# Nanobody mutants against a Lactococcus lactis helix-turn-helix protein

The target is a helix-turn-helix domain-containing protein from Lactococcus lactis, possibly shown here as a single domain. The site is mostly helical, with aromatic and charged side chains bordered by short loops.

Target sequence: MEYQPNDFLTTDEIAKYYGISKPTVYNRKNDMRLISRFQPAIKFGGRRIRFKELEEFFAYFGTPECRNELNRIKALNRSKK

Starting nanobody: QVQLVESGGGLVQAGGSLRLSCAASGFTLRGYVQHWYRQAPGKEREWVAAISRILSYTHYADSVKGRFTISRDNAKNTVYLQMNSLKPEDTAVYYCNVRKPGGRPGEYTYWGQGTQVTVSS

Predicted starting complex, target first:
């Protein structure tokens, strides 16, 4: 299946296309929600994600920069209570 | 047989340029996110750059932003690292790595054997 940059994918479509489990998709979606440039790609009540941001985020996830960004955001959120 | 082979390393003076290549055989790069890592003597391996598998979105470590460019040629099943404005601090063995998208580091991953880059002052 070929997707276009502005296509929105369901959890099932993401899992199939990337060859990953649905729990992994949910975890990556939660991570994307925390990052301001990725959060807007999650639409339709959180049920769909835009392909171009999936491609960008999945290349970013697992890098030290991504881990550091997520850790900073999580720490800030805890301090706000 | 799955294999990644890096090439293009060598000795270069500070300020110079090198282009590293990583040719994949036994699988297609399109299925994976591609990375470059490097390891200097006595240091832990550090991440350098990443490129997404389809839309070619790129990410870089702060230490190389603006100087290094990762790219891919799907027809040649090869990923590249163009290194400009090289510094002695860039001296390291450079490794090509591919990883399942969205997976953890080390999960469904392949590594090349490395190519030495030495930057003299």
């Amino acid at each position: 299946m070929e997707y276009q940059p502005n296509d929105f994918l369901t959890t099932d479509e993401i899992a199939k296309y990337y060859g990953i489990s649905k729990p992994t998709v949910y975890n990556r979606k939660n991570d994307m929600r925390l990052i301001s440039r990725f959060q807007p790609a999650i639409k339709f009540g959180g049920r769909r994600i835009r392909f171009k941001e999936l491609e960008e985020f999945f290349a970013y996830f697992g890098t030290p920069e991504c881990r550091n960004e997520l850790n900073r955001i999580k720490a800030l959120n805890r301090s706000k209570k | 047989q799955v294999q990644l082979v890096e090439s293009g390393g060598g000795l270069v003076q500070a300020g110079g340029s090198l282009r590293l290549s990583c040719a994949a055989s036994g699988f297609t790069l399109r299925g994976y996110v591609q990375h470059w890592y490097r390891q200097a003597p006595g240091k832990e391996r550090e991440w350098v750059a990443a490129i997404s598998r389809i839309l070619s979105y790129t990410h870089y470590a702060d230490s190389v932003k603006g100087r290094f460019t990762i790219s891919r040629d799907n027809a040649k099943n090869t990923v590249y690292l163009q290194m400009n404005s090289l510094k002695p601090e860039d001296t390291a063995v450079y490794y090509c790595n591919v990883r399942k998208p969205g997976g953890r580091p080390g999960e469904y991953t392949y590594w090349g054997q490395g190519t030495q880059v030495t930057v003299s002052s």

Residues are numbered sequentially along each chain, without an antibody numbering scheme. All structures and binding effects are predictions from modelled interfaces, not measurements.

Initially, the binder's CDR2 lies around target Glu55, while CDR3 reaches target Tyr18, Arg28 and Phe58. Each mutant is made from, and compared with, the parent sequence, meaning the best design up to that point.

## Ser52Tyr

The Ser52Tyr mutant is predicted to bind far more loosely than the parent sequence. Binder Ser52, in CDR2, only grazes target Glu55 and Ala59. The tyrosine mutant has no reliable docked model, perhaps because the ring cannot fit where serine does.

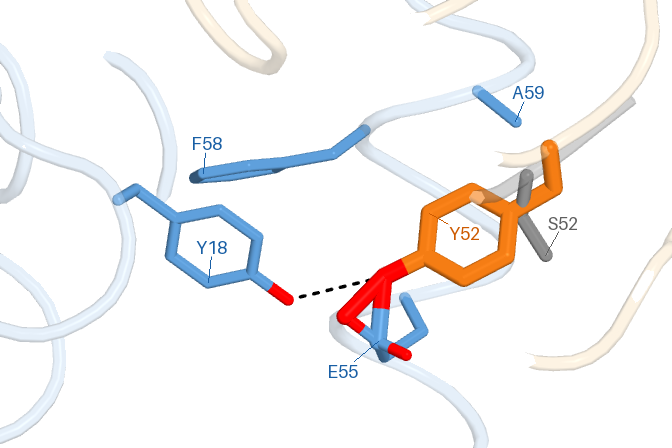
Ser52Tyr near target Tyr18, Glu55, Phe58 and Ala59, with the old side chain gray, the new one orange and target residues blue, as in all close-ups. Dashes in these pictures mark polar contacts in a single prediction; the text follows the consensus of the predictions, so the two can differ.

## Arg53Lys, Leu55Lys, Arg99Val and Gly102His

Predicted affinity after these changes stands far below the parent's. In the parent, binder Arg53 forms a salt bridge with target Glu55, and binder Leu55 rests on target Phe51, Lys52 and Glu55. In CDR3, Arg99 brushes target Gly62 and the Gly102 backbone hydrogen-bonds to target Arg28. The mutant's placement is uncertain, and no single change can be blamed.

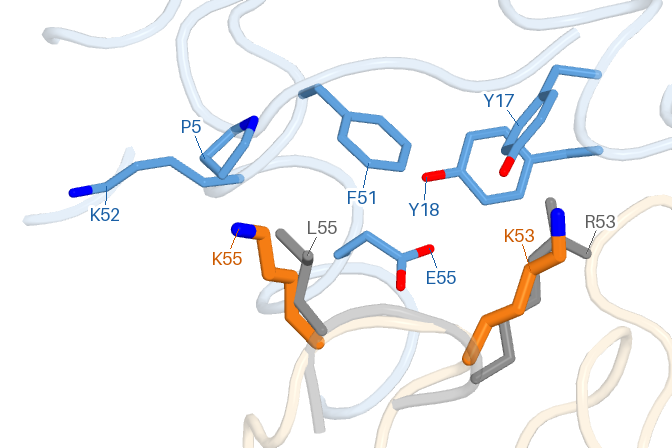
Leu55Lys and Arg53Lys, overlaid on the parent's pose, near target Tyr17, Tyr18, Phe51, Lys52 and Glu55.

## Ile51Phe

With Ile51Phe in place, the binder is expected to underperform the parent sequence. Binder Ile51 hardly reaches target Ala59, and the mutant yields no dependable complex. The larger ring may disturb the base of CDR2.

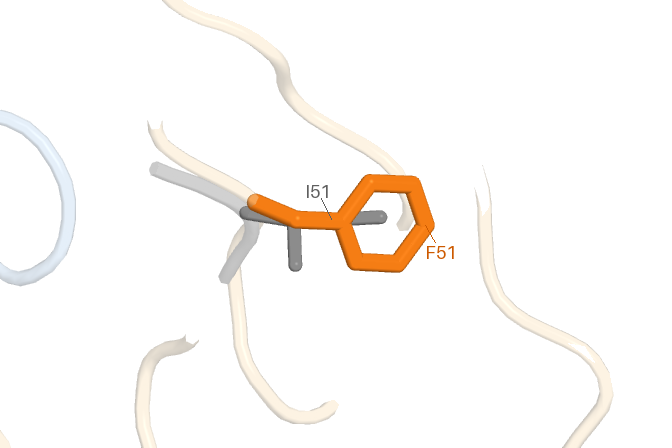
Ile51Phe, with no target residue close enough to draw.

## Arg53Asn

Arg53Asn is predicted to bind much more tightly and becomes the parent sequence. Binder Arg53 contacts target Tyr17, Tyr18 and Glu55, whereas asparagine keeps only the Tyr18 contact, giving up the salt bridge.

Elsewhere, binder Ser52 gains a hydrogen bond to target Glu55, His59 gains one to the target Tyr60 backbone, and Val33 meets target Phe58. Binder Lys100 loses its bond to the target Gly19 backbone. The shorter side chain plausibly lets its neighbours seat better.

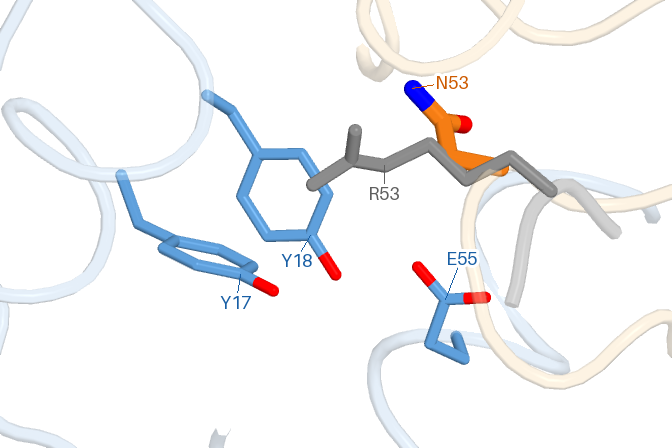
Arg53Asn beside target Tyr17, Tyr18 and Glu55.

## Ser52Arg, Tyr57Glu, His59Gln and Gly103Pro

Computed affinity after these changes falls far below the parent's, with no convincing binding arrangement. They replace binder Ser52, which bonds to target Glu55, and His59, which bonds to the backbone of target Glu56 and Tyr60. Binder Glu57 brings an acid where tyrosine lay against both target glutamates, while Gly103 had only skimmed target Phe61. Lost hydrogen bonds and charge repulsion are both possible causes.

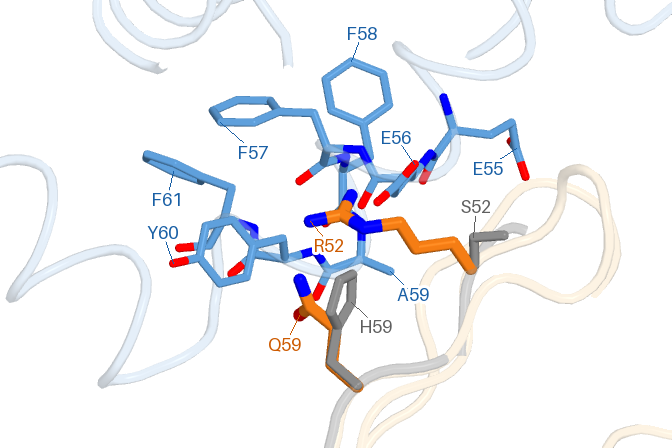
His59Gln and Ser52Arg, superposed on the parent's pose, near target Glu55, Glu56, Ala59 and Tyr60.

## Arg104Met

With Arg104Met, the binder is modelled as weaker than the parent sequence. Binder Arg104, in CDR3, sits near the similarly charged target Arg28, and methionine only lightly touches that residue and target Phe61. Binder Asp62 also ceases to crowd target Glu65. Relieving repulsion would normally help, so the contacts leave this result unexplained.

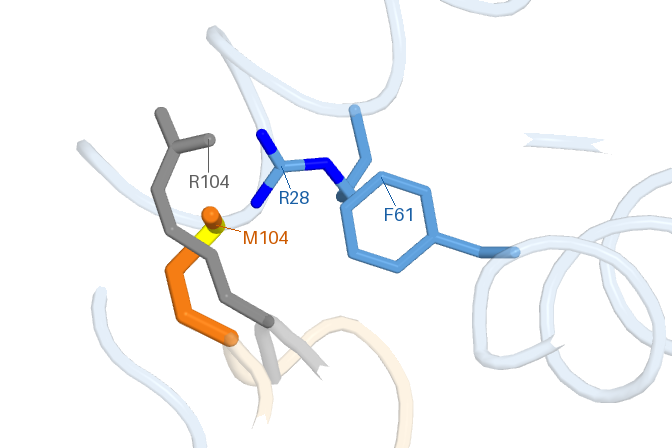
Arg104Met near target Arg28 and Phe61.

## Arg30Lys, Val33Tyr, Ala50Ser and Asn53Met

This mutant is predicted to bind far more loosely and cannot be placed reliably. In the parent's CDR1, Arg30 pairs with target Glu2 and Tyr17, and Val33 lies against target Phe58 and Ala59. Binder Ala50 grazes target Ala59, and Asn53 rests on target Tyr18. Added bulk at binder positions 33 and 53 may crowd the interface, though neither change is isolated.

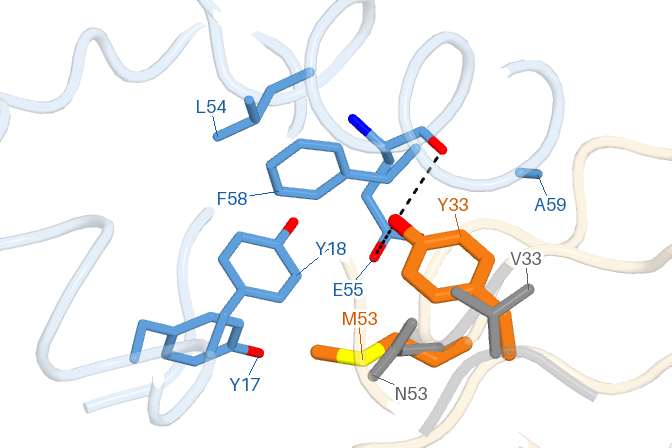
Val33Tyr and Asn53Met near target Tyr17, Tyr18, Glu55, Phe58 and Ala59.

## Tyr57Glu, Arg99Gln, Gly102Tyr and Pro105Asn

Expected affinity after these changes is far below the parent's, again without a trustworthy pose. Binder Arg99 and Pro105 both lay beside target Gly62. Glutamate at binder position 57 might repel target Glu55 and Glu56, and tyrosine at 102 might obstruct the backbone bond to target Arg28. The effects cannot be separated.

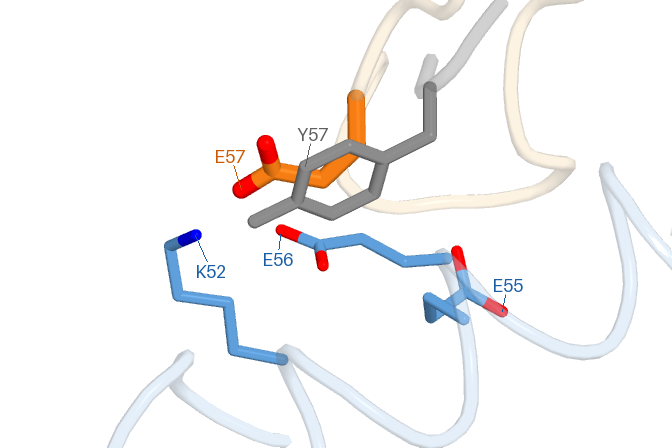
Tyr57Glu beside target Lys52, Glu55 and Glu56.

## Ile51Leu

With Ile51Leu, the binder is predicted to underperform the parent sequence. Both side chains make only marginal contact with target Ala59, and binder Arg104 no longer sits close to target Arg28. Neither observation explains the loss, which may reflect how isoleucine's branching supports CDR2.

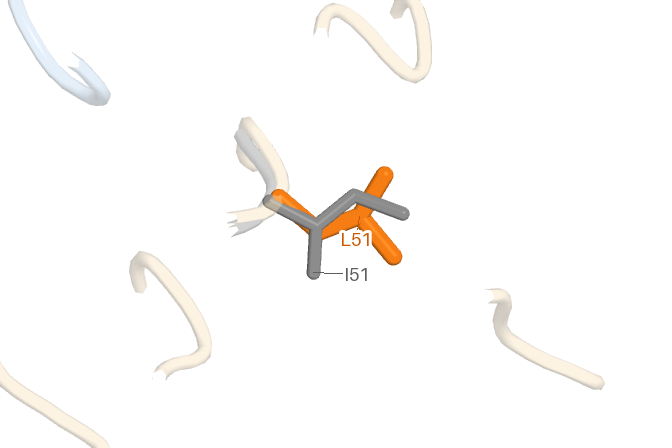
Ile51Leu, with no target residue near enough to show.

## Gly102Pro

Gly102Pro is computed to bind more loosely than the parent sequence. Proline adds contact with target Ile20, Thr24 and Phe58, but lacks a backbone NH, and the hydrogen bond to target Arg28 disappears. Binder Val33, Asn53 and Tyr57 also lose contact with target Phe58, Tyr18 and Glu55, respectively. The new packing apparently does not repay these losses.

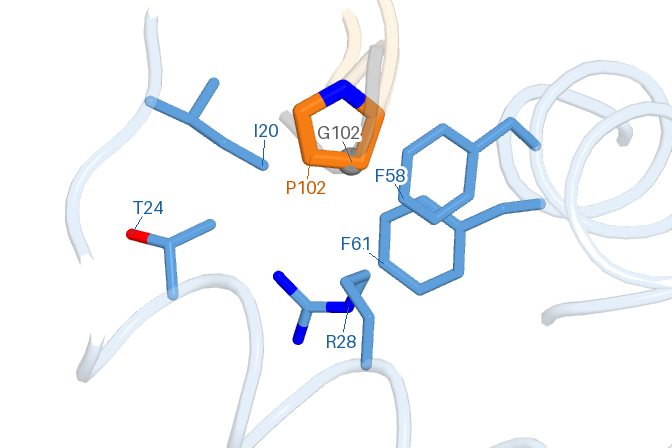
Gly102Pro among target Ile20, Thr24, Arg28, Phe58 and Phe61.

## Leu55Gly, Tyr57Phe, Pro101Ala and Tyr108Glu

Predicted affinity after these changes stands above the parent's, and all four are carried forward. Binder Gly55 gives up leucine's packing on target Pro5, Phe51, Lys52 and Glu55, along with a backbone bond to Glu55. Binder Phe57 keeps the tyrosine's contacts, Ala101 still rests on target Tyr18 and Phe58, and position 108 has no consistent contact either way.

New hydrogen bonds join binder Asn53 to target Tyr17, Ser56 to target Glu55, and Lys100 to the target Gly19 backbone. Binder His59 loses both its bonds to the target backbone, and Arg30 its salt bridge. The loops may settle better with smaller residues, but the credit belongs to the set.

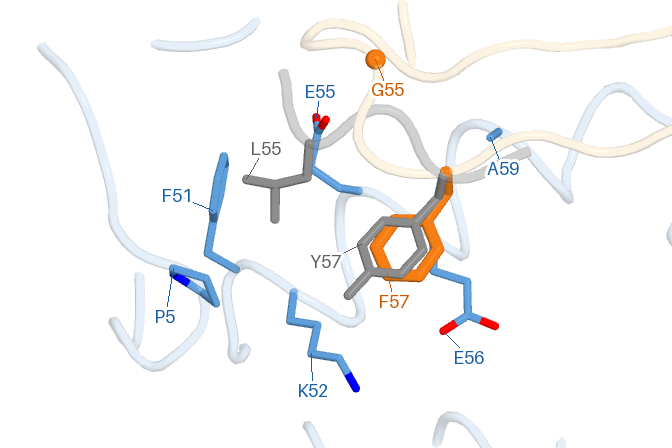
Tyr57Phe and Leu55Gly near target Pro5, Phe51, Lys52, Glu55 and Glu56.

## Ile54Arg

With Ile54Arg, the binder is expected to fall far short of the parent sequence. Arginine keeps isoleucine's contacts with target Phe51 and Glu55 and adds a hydrogen bond to the target Tyr3 backbone. However, binder Asn53 leaves target Tyr17 and Tyr18, and Val33 leaves target Phe58. The long, charged side chain may displace its neighbours.

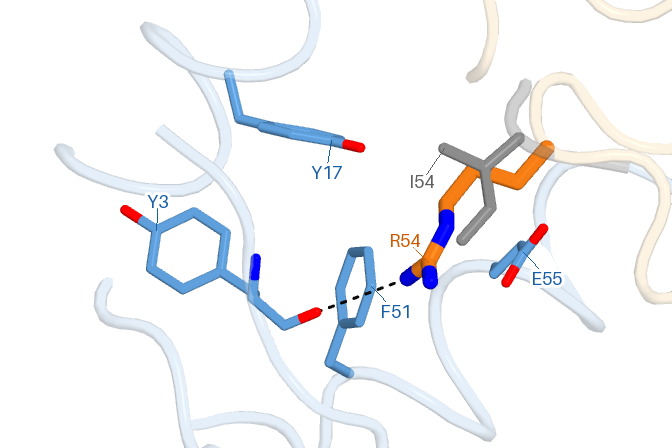
Ile54Arg near target Tyr3, Tyr17, Phe51 and Glu55.

## Asn53Met, Ile54Asn, His59Ser and Gly102Gln

This mutant is predicted to bind far more loosely, and its docking is unresolved. Every replaced binder residue touches the target: Asn53 at Tyr17 and Tyr18, Ile54 at Phe51 and Glu55, His59 at Ala59, Tyr60 and Thr63, and Gly102 at Arg28. Polar asparagine may suit target Phe51 poorly, but any of the changes could contribute.

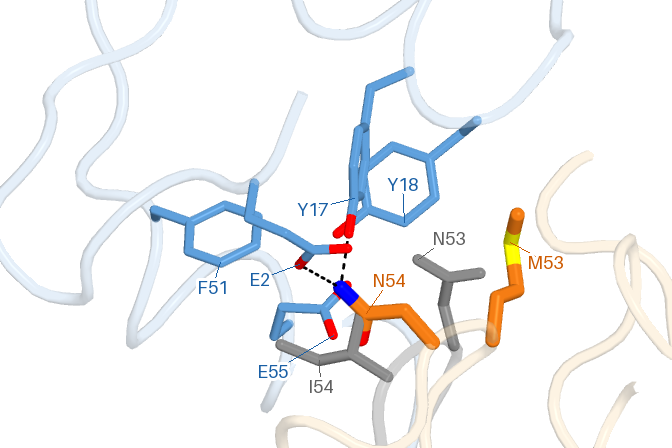
Ile54Asn and Asn53Met near target Tyr17, Tyr18, Phe51 and Glu55.

## Ile51Lys

Modelled affinity after Ile51Lys stands far below the parent's. Like isoleucine, lysine scarcely touches target Ala59. Binder Asn53 takes over from Ser52 in bonding to target Glu55, and Trp47 gains contact with target Glu65. Binder Val33 and His35 lose target Phe58 and Gly62, respectively. As with phenylalanine and leucine here, an indirect effect on loop support seems likely.

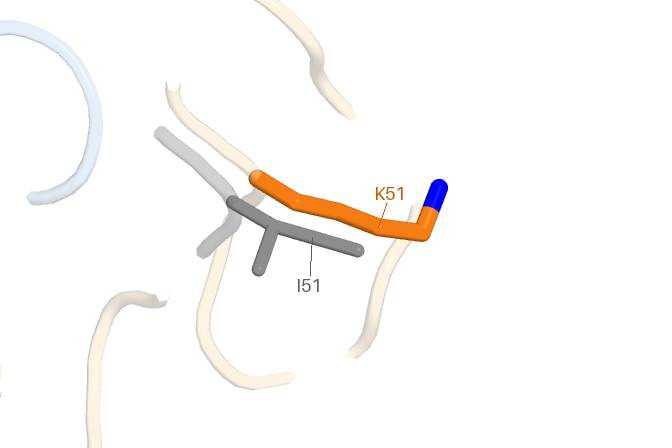
Ile51Lys, with no target residue within drawing range.

## Phe57His

With Phe57His, the binder is predicted to roughly match the parent sequence, which stays unchanged. Histidine retains contact with target Lys52 and Glu56 but not Glu55, while binder Arg104 gains contact with target Phe61. The identity of this ring seems to matter little.

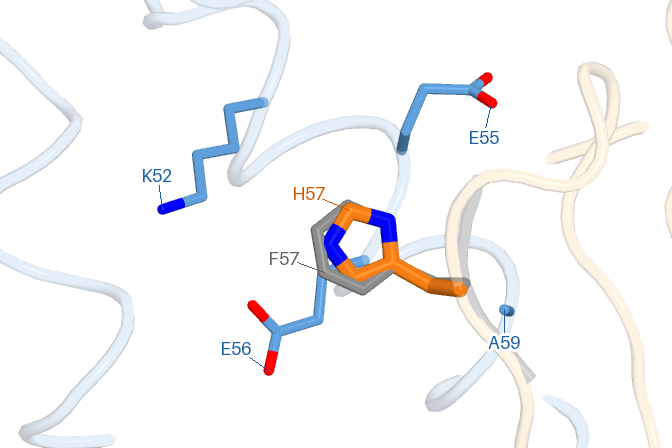
Phe57His near target Lys52, Glu55, Glu56 and Ala59.

## Phe57Gly

Phe57Gly is predicted to bind more tightly and becomes the parent sequence. The ring's packing on target Lys52, Glu55 and Glu56 gives way to faint contact with target Glu55, Glu56 and Ala59. Binder Arg99 gains a hydrogen bond to the target Gly62 backbone, while Val33 loses target Ala59 and Asn53 its bond to target Tyr17. The ring appears dispensable, and glycine may let the binder seat differently.

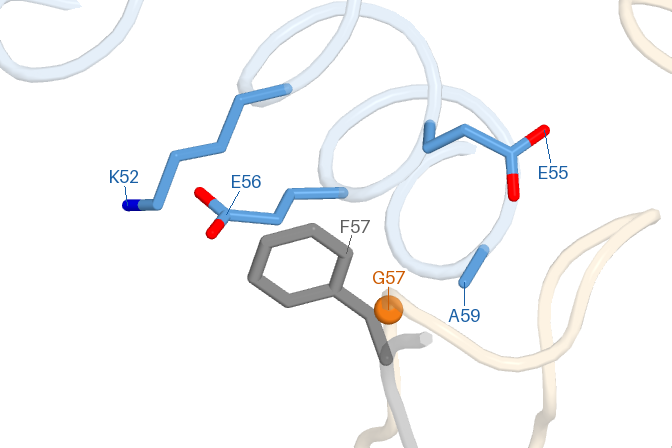
Phe57Gly near target Lys52, Glu55, Glu56 and Ala59.

## Ile54Met

Computed affinity after Ile54Met is below the parent's. Methionine keeps the contacts with target Glu55 but lies against target Tyr17 instead of Phe51. Binder His35 and Arg99 lose their contacts with target Gly62, and Lys100 its bond to the target Gly19 backbone. Since arginine also fares worse, isoleucine's compact shape probably matters as well as its hydrophobicity.

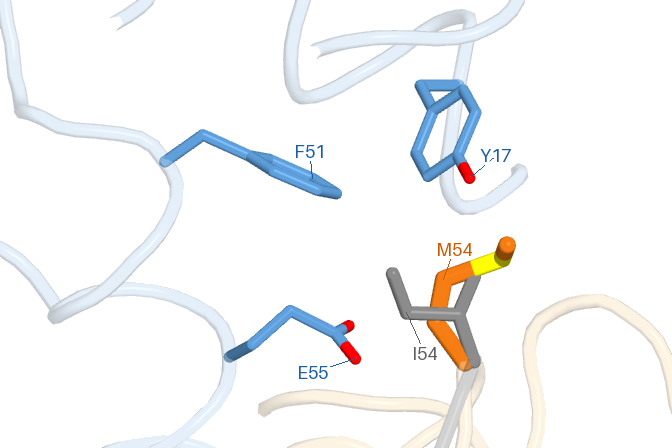
Ile54Met near target Tyr17, Phe51 and Glu55.

## The resulting design and the target's preferences

The best design carries Arg53Asn, Leu55Gly, Tyr57Gly, Pro101Ala and Tyr108Glu. It is predicted to bind far better than the starting nanobody, with a confidently modelled interface.

Final sequence: QVQLVESGGGLVQAGGSLRLSCAASGFTLRGYVQHWYRQAPGKEREWVAAISNIGSGTHYADSVKGRFTISRDNAKNTVYLQMNSLKPEDTAVYYCNVRKAGGRPGEETYWGQGTQVTVSS

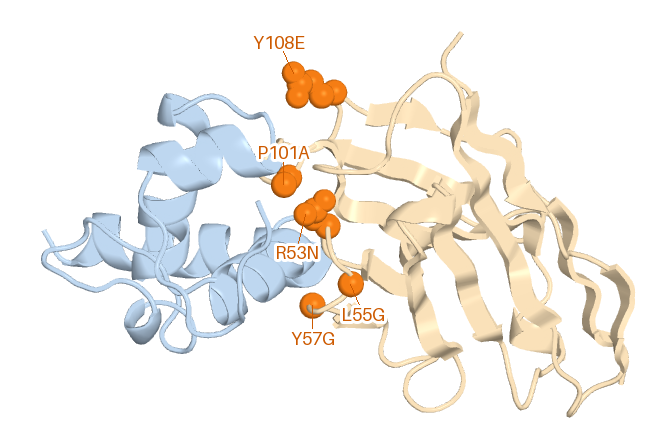
The final complex, with the target pale blue, the binder pale orange and side chains that differ from the start as orange spheres.

The predictions favor a compact CDR2 around target Glu55, which hydrogen-bonds to binder Ser52, Ser56 and the Ile54 backbone. They favor branched, hydrophobic Ile54 against target Phe51, short polar Asn53 against target Tyr18, and glycine at binder position 57. Gly55 and Ala101 are supported only as part of a combination.

Binder Val33 and Ala101 provide small nonpolar contacts with target Phe58, while His35 and Trp47 cover the stretch from target Gly62 to Pro64. Binder Arg99, Lys100 and His59 bond to the target's backbone, and the Gly102 backbone bonds to target Arg28.

The models argue against bulk at binder position 52, long side chains at 53 and 54, proline at 102 and methionine at 104. They also favor keeping Ile51, despite its minimal target contact. An extra contact at one position tends not to pay when neighbouring residues lose theirs.